# Shaping a nanobody against a Bradyrhizobium cofactor biosynthesis protein

The target is a dinitrogenase iron-molybdenum cofactor biosynthesis domain-containing protein from Bradyrhizobium, possibly a single domain of it: MKIDSTTFGTITIDGKTYEHDVVVRLSGEIVKRKKKLSKKLHGTSHVLSEDEARFLFERGCDQVVIGSGQMGNVHLSPEAEAYFERKGCEVLLKPTPEAIQMFNRSRARRIGLFHVTC

The starting binder is a nanobody (VHH) of 124 residues: QVQLQESGGGLVQAGDSLRLSCAASGRISSILEMGWFRQAPGKEREFVAGIGWAGGRTHYADFVKGRFTISRDNVKNTVYLQMNSLKPEDTAVYYCAARVILSRNFDASRFDYWGQGTQVTVSS

Folding the sequences together gives this model.
Amino acid sequence: MKIDSTTFGTITIDGKTYEHDVVVRLSGEIVKRKKKLSKKLHGTSHVLSEDEARFLFERGCDQVVIGSGQMGNVHLSPEAEAYFERKGCEVLLKPTPEAIQMFNRSRARRIGLFHVTC
Amino acid sequence: QVQLQESGGGLVQAGDSLRLSCAASGRISSILEMGWFRQAPGKEREFVAGIGWAGGRTHYADFVKGRFTISRDNVKNTVYLQMNSLKPEDTAVYYCAARVILSRNFDASRFDYWGQGTQVTVSS
């Protein structure tokens, strides 16, 4: 599977364009980001909550690649940072245009979270 | 890229304290972790302490636990190493380092950006 491109508000994966934030599962399945898990705890989807980190994590994950938006606005809460540490999962976080390149190049068992709406 | 500037080194007596600072500038939005390494003459660079950029995790080498504390000022993009109860064995050049990953592996090869170093000398 390949992440083809991103624009403000969109991401194209295997030729299909999504107009919302997405999660790429270990299986390659594309699902919608559950922004409410972060908004509920932190008042914004720009601070990734522990609950959202739990939603992202899958058993057997070596890496989580996070696209932080075109402007790089998404970052980890301290609790999400600690969660990924406890799971032994490496985190890579970059503005979304760079993050899709890292995701495509990685050979690790990885999950992707791609913020595209700002 | 990322530039790191250490300050706060110097000559002190055994038992004294020092606080090292490391200011990060440049394209810092990608930094996920910062840390301190040290290198004594004739020795390899060794990990001292690390802090996740969000502040949710810290790690310390066994030899410094209880004496050193790493902390971060989000507003100033600065990481501090408070070094208490200094010993002559702590004499080294201390390097600030940063990386674009969050990982349990603290080998020096896993860090992407390095400061120039600041000398800490502890006399007996």
């Amino acid at each position: 599977m390949k992440i083809d491109s991103t624009t403000f508000g969109t991401i194209t994966i295997d030729g299909k364009t999504y107009e919302h934030d997405v999660v790429v599962r270990l299986s390659g399945e594309i699902v919608k980001r559950k922004k409410k898990l972060s908004k509920k705890l932190h008042g914004t989807s720009h601070v990734l909550s522990e609950d959202e980190a739990r939603f992202l994590f899958e058993r057997g994950c070596d890496q989580v690649v996070i696209g932080s938006g075109q402007m790089g606005n998404v970052h980890l809460s301290p609790e999400a940072e600690a969660y990924f540490e406890r799971k032994g999962c490496e985190v890579l976080l970059k503005p979304t245009p760079e993050a899709i390149q890292m995701f495509n190049r990685s050979r690790a068992r990885r999950i992707g979270l791609f913020h595209v709406t700002c | 890229q990322v530039q790191l500037q250490e300050s706060g080194g110097g000559l002190v007596q055994a038992g004294d304290s020092l606080r090292l600072s490391c200011a990060a500038s440049g394209r810092i939005s990608s930094i996920l972790e910062m840390g301190w390494f040290r290198q004594a003459p004739g020795k390899e660079r060794e990990f001292v302490a690390g802090i996740g950029w969000a502040g949710g995790r810290t790690h310390y080498a066994d030899f410094v636990k209880g004496r050193f504390t790493i902390s971060r000022d989000n507003v100033k993009n600065t990481v501090y190493l408070q070094m208490n109860s200094l010993k002559p064995e702590d004499t080294a050049v201390y390097y600030c380092a940063a990386r674009v990953i969050l990982s349990r592996n603290f080998d020096a090869s896993r860090f992407d950006y390095w400061g120039q170093g600041t000398q800490v000398t502890v006399s007996s």

The site on the target combines a helix bearing the acidic residues E81 and E85, a strand running from E90 to K94, and the neighboring loops. At the outset, the binder's CDR2 loop meets the helix, its CDR3 lies along the strand, and its CDR1 residue L32 rests against target V91 and L93. Residues are numbered sequentially along each chain, not by an antibody scheme.

All structures and outcomes here are computer predictions rather than measurements. Each candidate is built from the best design so far, called the parent sequence, and compared with it.

## 1. A54->W

The change A54->W, in CDR2, is computed to be unfavorable, and the starting design remains the parent sequence. Alanine sits against target L76 and E81 and hydrogen bonds to E81 through its backbone. Tryptophan keeps all of this and also reaches target H75, so no lost contact explains the result. The large ring may be hard to accommodate here: touching more of the target does not guarantee a better fit.

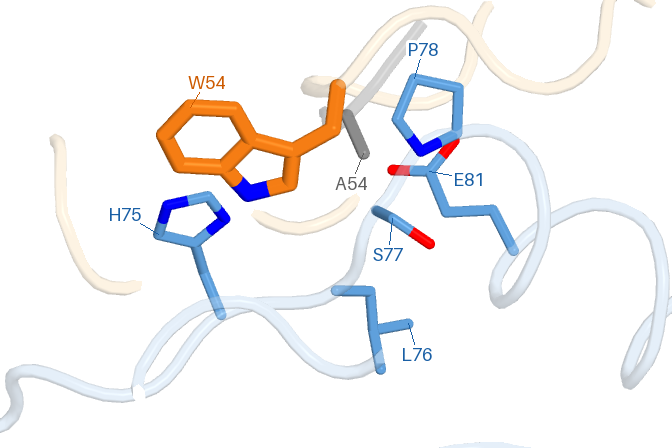
A54->W beside target H75, L76, P78 and E81, with the old side chain in gray, the new one in orange and target residues in blue. These views use one predicted model apiece and draw its polar contacts as dashes; the text goes by what most predictions agree on, which may be fewer bonds.

## 2. G52->T

With G52->T, also in CDR2, the modelled interface improves. Glycine has no side chain and only grazes target E81, whereas threonine lies against that glutamate and forms a hydrogen bond with it. A small hydroxyl donor is a natural partner for a carboxylate, which probably accounts for the gain. T52 is carried forward.

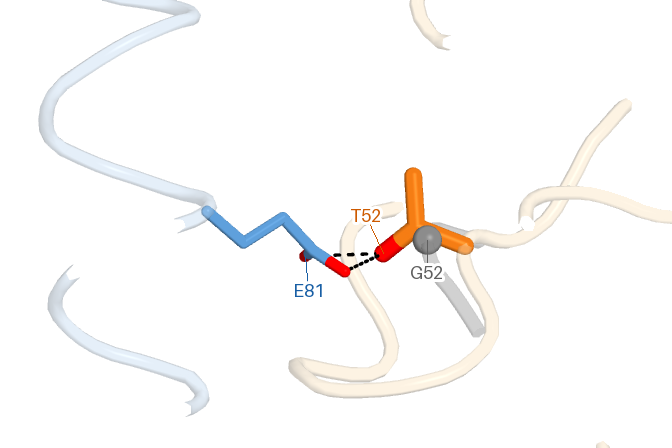
G52->T next to target E81.

## 3. I28->L

In CDR1, I28->L is predicted to be advantageous and joins the parent sequence. Neither isomer makes a lasting contact with the target. Elsewhere, binder R104 regains a contact with target G88 that was present in the starting design, but it has no evident link to position 28. The contacts leave this improvement unexplained.

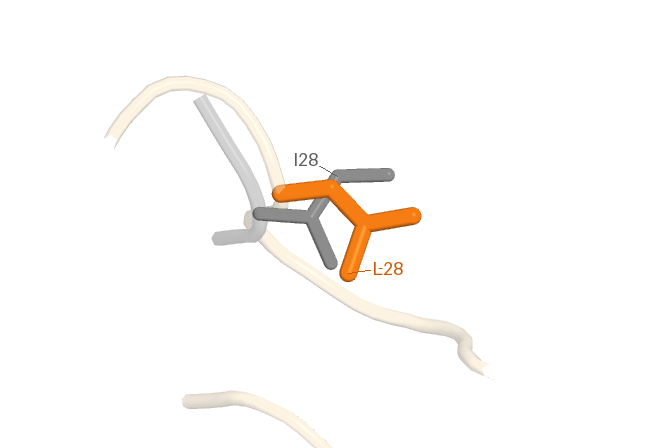
I28->L, with no target residue close enough to be drawn.

## 4. R104->W

The modelled interface deteriorates with R104->W in CDR3, so arginine stays. In the parent sequence, R104 hydrogen bonds to the backbone of target E85 and R86, at the end of the helix, and leans on G88. Tryptophan touches E85 and G88 but makes neither bond. From this candidate alone, the cost could lie either in the missing bonds or in fitting a rigid, bulky ring where a flexible chain had been.

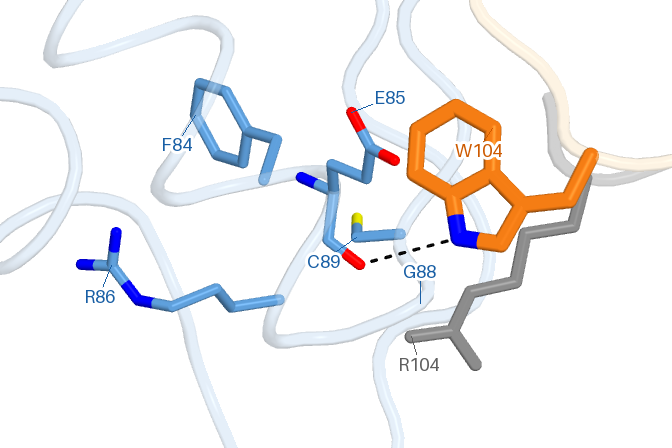
R104->W near target E85, R86 and G88.

## 5. V100->N

V100->N, in CDR3, is computed to be favorable and is kept. Valine pairs its backbone with that of target L93 and lies against K94. Asparagine preserves both interactions and adds a hydrogen bond to K94, while binder R104 lets go of target G88. The likely benefit is that an amide can engage the lysine's polar character, which a hydrocarbon side chain cannot.

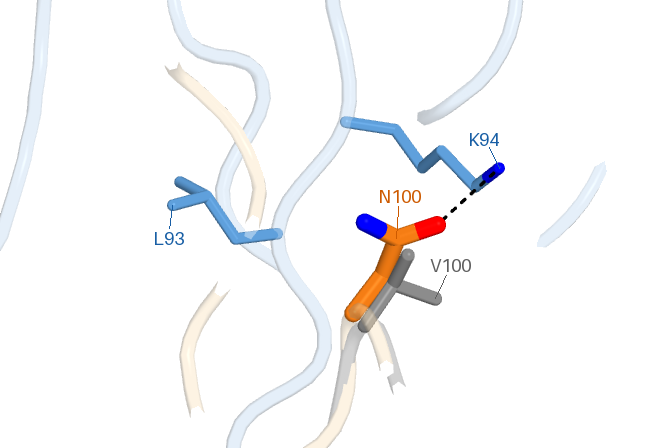
V100->N alongside target L93 and K94.

## 6. N100->L

At the same position, N100->L is predicted to be severely damaging, and N100 is retained. Leucine still pairs with the backbone of target L93 and still touches K94, but the hydrogen bond to K94 disappears. Since leucine and asparagine are similar in size and branching, the comparison points to polarity. Both nonpolar residues seen here, valine and leucine, do worse than the amide.

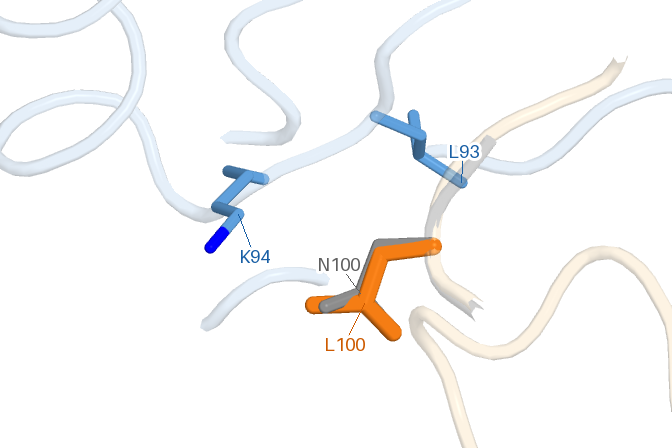
N100->L alongside target L93 and K94.

## 7. L28->I

The reversal L28->I leaves the modelled interface essentially unchanged, and the parent sequence keeps L28. Once again, neither residue holds a contact with the target. The earlier advantage of leucine does not show up in this background, so it is weak evidence of any real preference between the two.

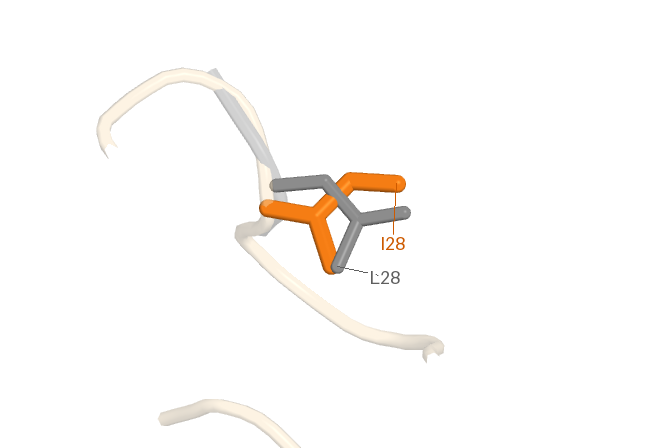
L28->I, with no target residue near enough to appear.

## 8. R27->S and L102->I

Together, R27->S in CDR1 and L102->I in CDR3 are computed to be unfavorable, and neither is adopted. Position 27 has no stable target contact in either model. At position 102, isoleucine keeps the backbone hydrogen bond with target V91 and the contact with E81, but loses leucine's packing against V91. Branching closer to the backbone may suit this spot less well, although the paired changes prevent assigning the loss to either one.

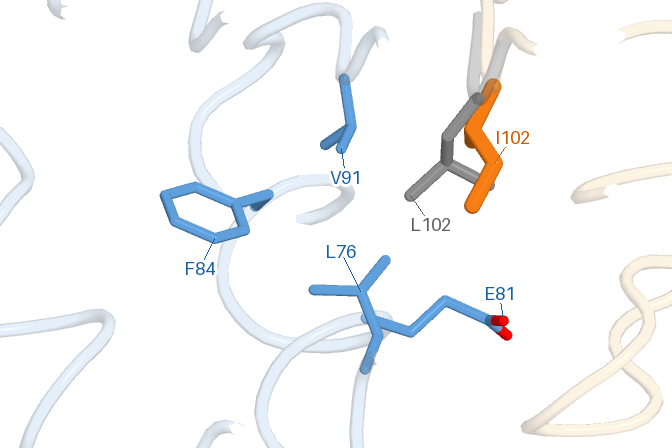
L102->I among target L76, E81, F84 and V91.

## 9. S30->N and I101->L

When S30->N in CDR1 is combined with I101->L in CDR3, the modelled interface improves, and both enter the parent sequence. Serine 30 only brushes target S68, L93, K94 and P95. The longer asparagine hydrogen bonds to S68 and to the backbone of G72, and settles against L93 and K94. Its binder neighbor S29 also gains a bond to the G72 backbone.

On the target strand, leucine 101 keeps isoleucine's contact with L92 and adds one with E90. Better anchoring of CDR1 and broader packing by CDR3 are both plausible contributions, and this candidate cannot separate them.

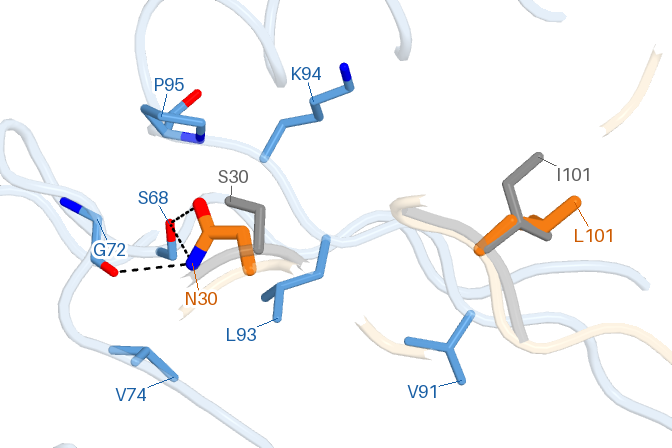
S30->N and I101->L, with target residues including S68, G72, L93 and K94.

## 10. G55->R

G55->R, in CDR2, is computed to be strongly unfavorable and is discarded. The glycine backbone hydrogen bonds to target E81. With arginine, the binder can no longer be placed reliably on the target, so there are no new contacts to interpret. A positive charge might look attractive beside an acidic helix, but the loop may depend on glycine's small size or its unusual backbone freedom.

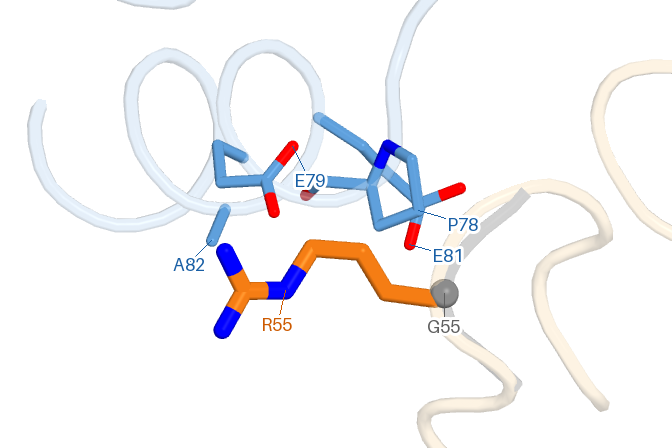
G55->R laid onto the parent sequence's pose, near target P78, E79, E81 and A82.

## 11. L101->F

The CDR3 change L101->F is predicted to be damaging, so leucine remains. Both side chains rest on target E90 and L92, and the candidate even gains packing between binder R57 and target E85. These contacts do not account for the decline. One possibility is that a flat aromatic ring fits the strand surface less well than a smaller aliphatic group.

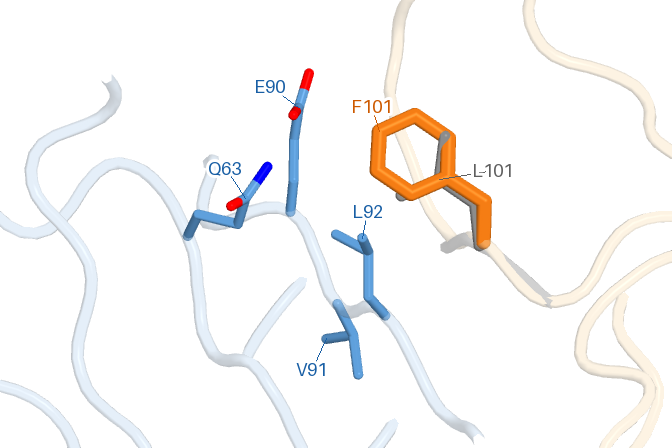
L101->F beside target Q63, E90, V91 and L92.

## 12. T52->S

Back in CDR2, T52->S is predicted to be tolerated, with no clear gain or loss, and T52 stays in the parent sequence. Serine reproduces both the hydrogen bond and the packing with target E81. Taken with the earlier improvement over glycine, this suggests that the hydroxyl is the useful feature and that threonine's methyl group adds little.

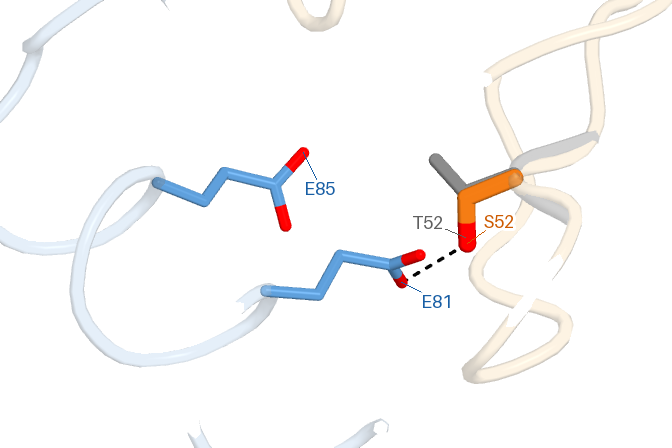
T52->S with target E81 and E85.

## 13. R27->L and L102->N

The modelled interface deteriorates sharply under R27->L in CDR1 plus L102->N in CDR3, and both are dropped. In the current parent sequence, R27 hydrogen bonds to the backbone of target M71. L102 nestles against target E81, E85 and V91 while pairing with the V91 backbone, thereby spanning helix and strand.

The candidate yields no trustworthy docked arrangement. Placing a polar amide in the space leucine fills could be costly, as could removing the arginine's bond, but the two effects cannot be told apart.

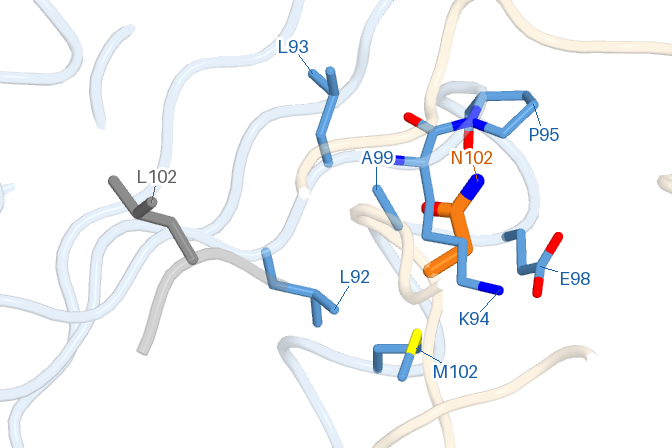
L102->N superimposed on the parent sequence's pose, with target residues including L92, L93, K94 and P95.

## 14. S103->K

S103->K, in CDR3, is predicted to be highly damaging, and serine is kept. S103 lies against target E90 and hydrogen bonds to it. Lysine could in principle form a salt bridge with that glutamate, yet the model finds no dependable placement for this binder. The long side chain may not fit where serine does, and E90 already has a charged partner in binder R110.

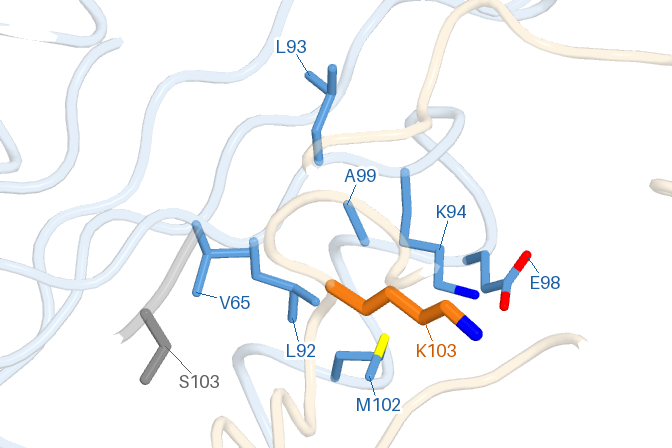
S103->K overlaid on the parent sequence's pose, with target residues including V65, L92, K94 and E98.

## 15. R104->T

R104->T, in CDR3, is computed to be about neutral, leaving the parent sequence as it is. Arginine here hydrogen bonds to the backbone of target E85, whereas threonine hardly reaches that residue. This bond therefore appears dispensable. The earlier setback with tryptophan may owe more to its bulk, although that comparison involved a different parent sequence in which arginine also bonded to target R86.

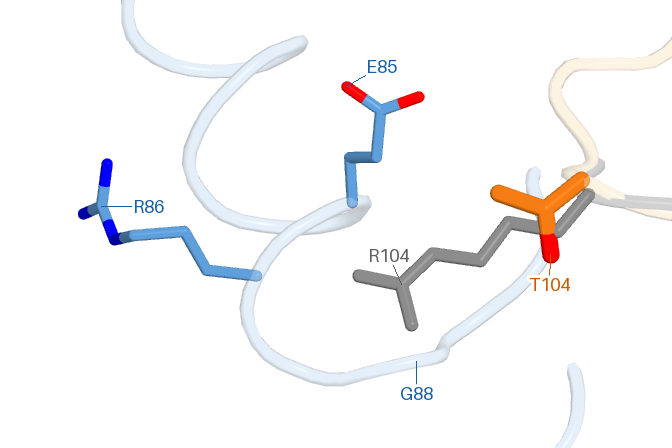
R104->T near target E85, R86 and G88.

## The resulting design and what the target favors

The best design overall is candidate 9, which carries I28->L, S30->N, G52->T, V100->N and I101->L. Its modelled interface is far better than that of the starting design and is predicted with confidence.

Its sequence is: QVQLQESGGGLVQAGDSLRLSCAASGRLSNILEMGWFRQAPGKEREFVAGITWAGGRTHYADFVKGRFTISRDNVKNTVYLQMNSLKPEDTAVYYCAARNLLSRNFDASRFDYWGQGTQVTVSS

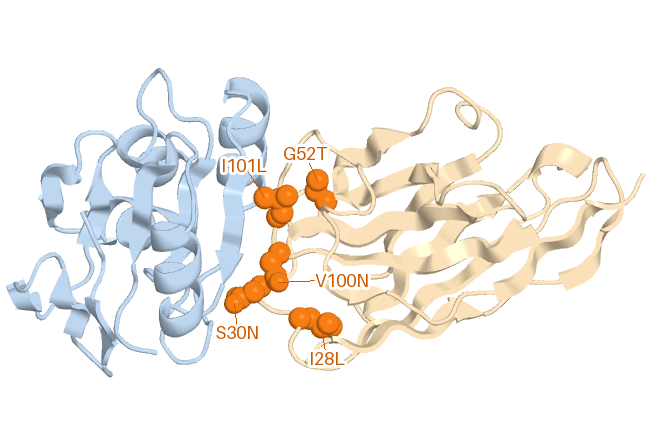
The whole final complex, with the target in pale blue, the binder in pale orange and the side chains that differ from the start as orange spheres.

Along the target strand, the predictions favor a CDR3 that pairs backbone to backbone, through binder positions 100 and 102, with target L93 and V91. Position 100 does best with an amide that can hydrogen bond to target K94, while binder S103 and R110 engage target E90. Leucines at binder positions 32, 101 and 102 supply the packing, though L32 is never varied and L102 is changed only together with R27.

At the acidic helix, the models favor compact CDR2 residues around target E81: a hydroxyl side chain at 52, alanine at 54 and glycine at 55. Binder R57 adds a salt bridge to target E85. In CDR1, R27, S29 and N30 hydrogen bond to the target loop containing S68, M71 and G72, with the benefit of N30 seen only in combination with L101. Binder position 28 accepts leucine or isoleucine, and 104 accepts arginine or threonine.

The predictions argue against large aromatic residues at binder positions 54, 101 and 104, a nonpolar residue at 100, and replacing R27 and L102 together. They strongly disfavor arginine at 55 and lysine at 103, despite the nearby glutamates. Overall, they favor modestly sized side chains that place a hydrogen bond well over added bulk or charge.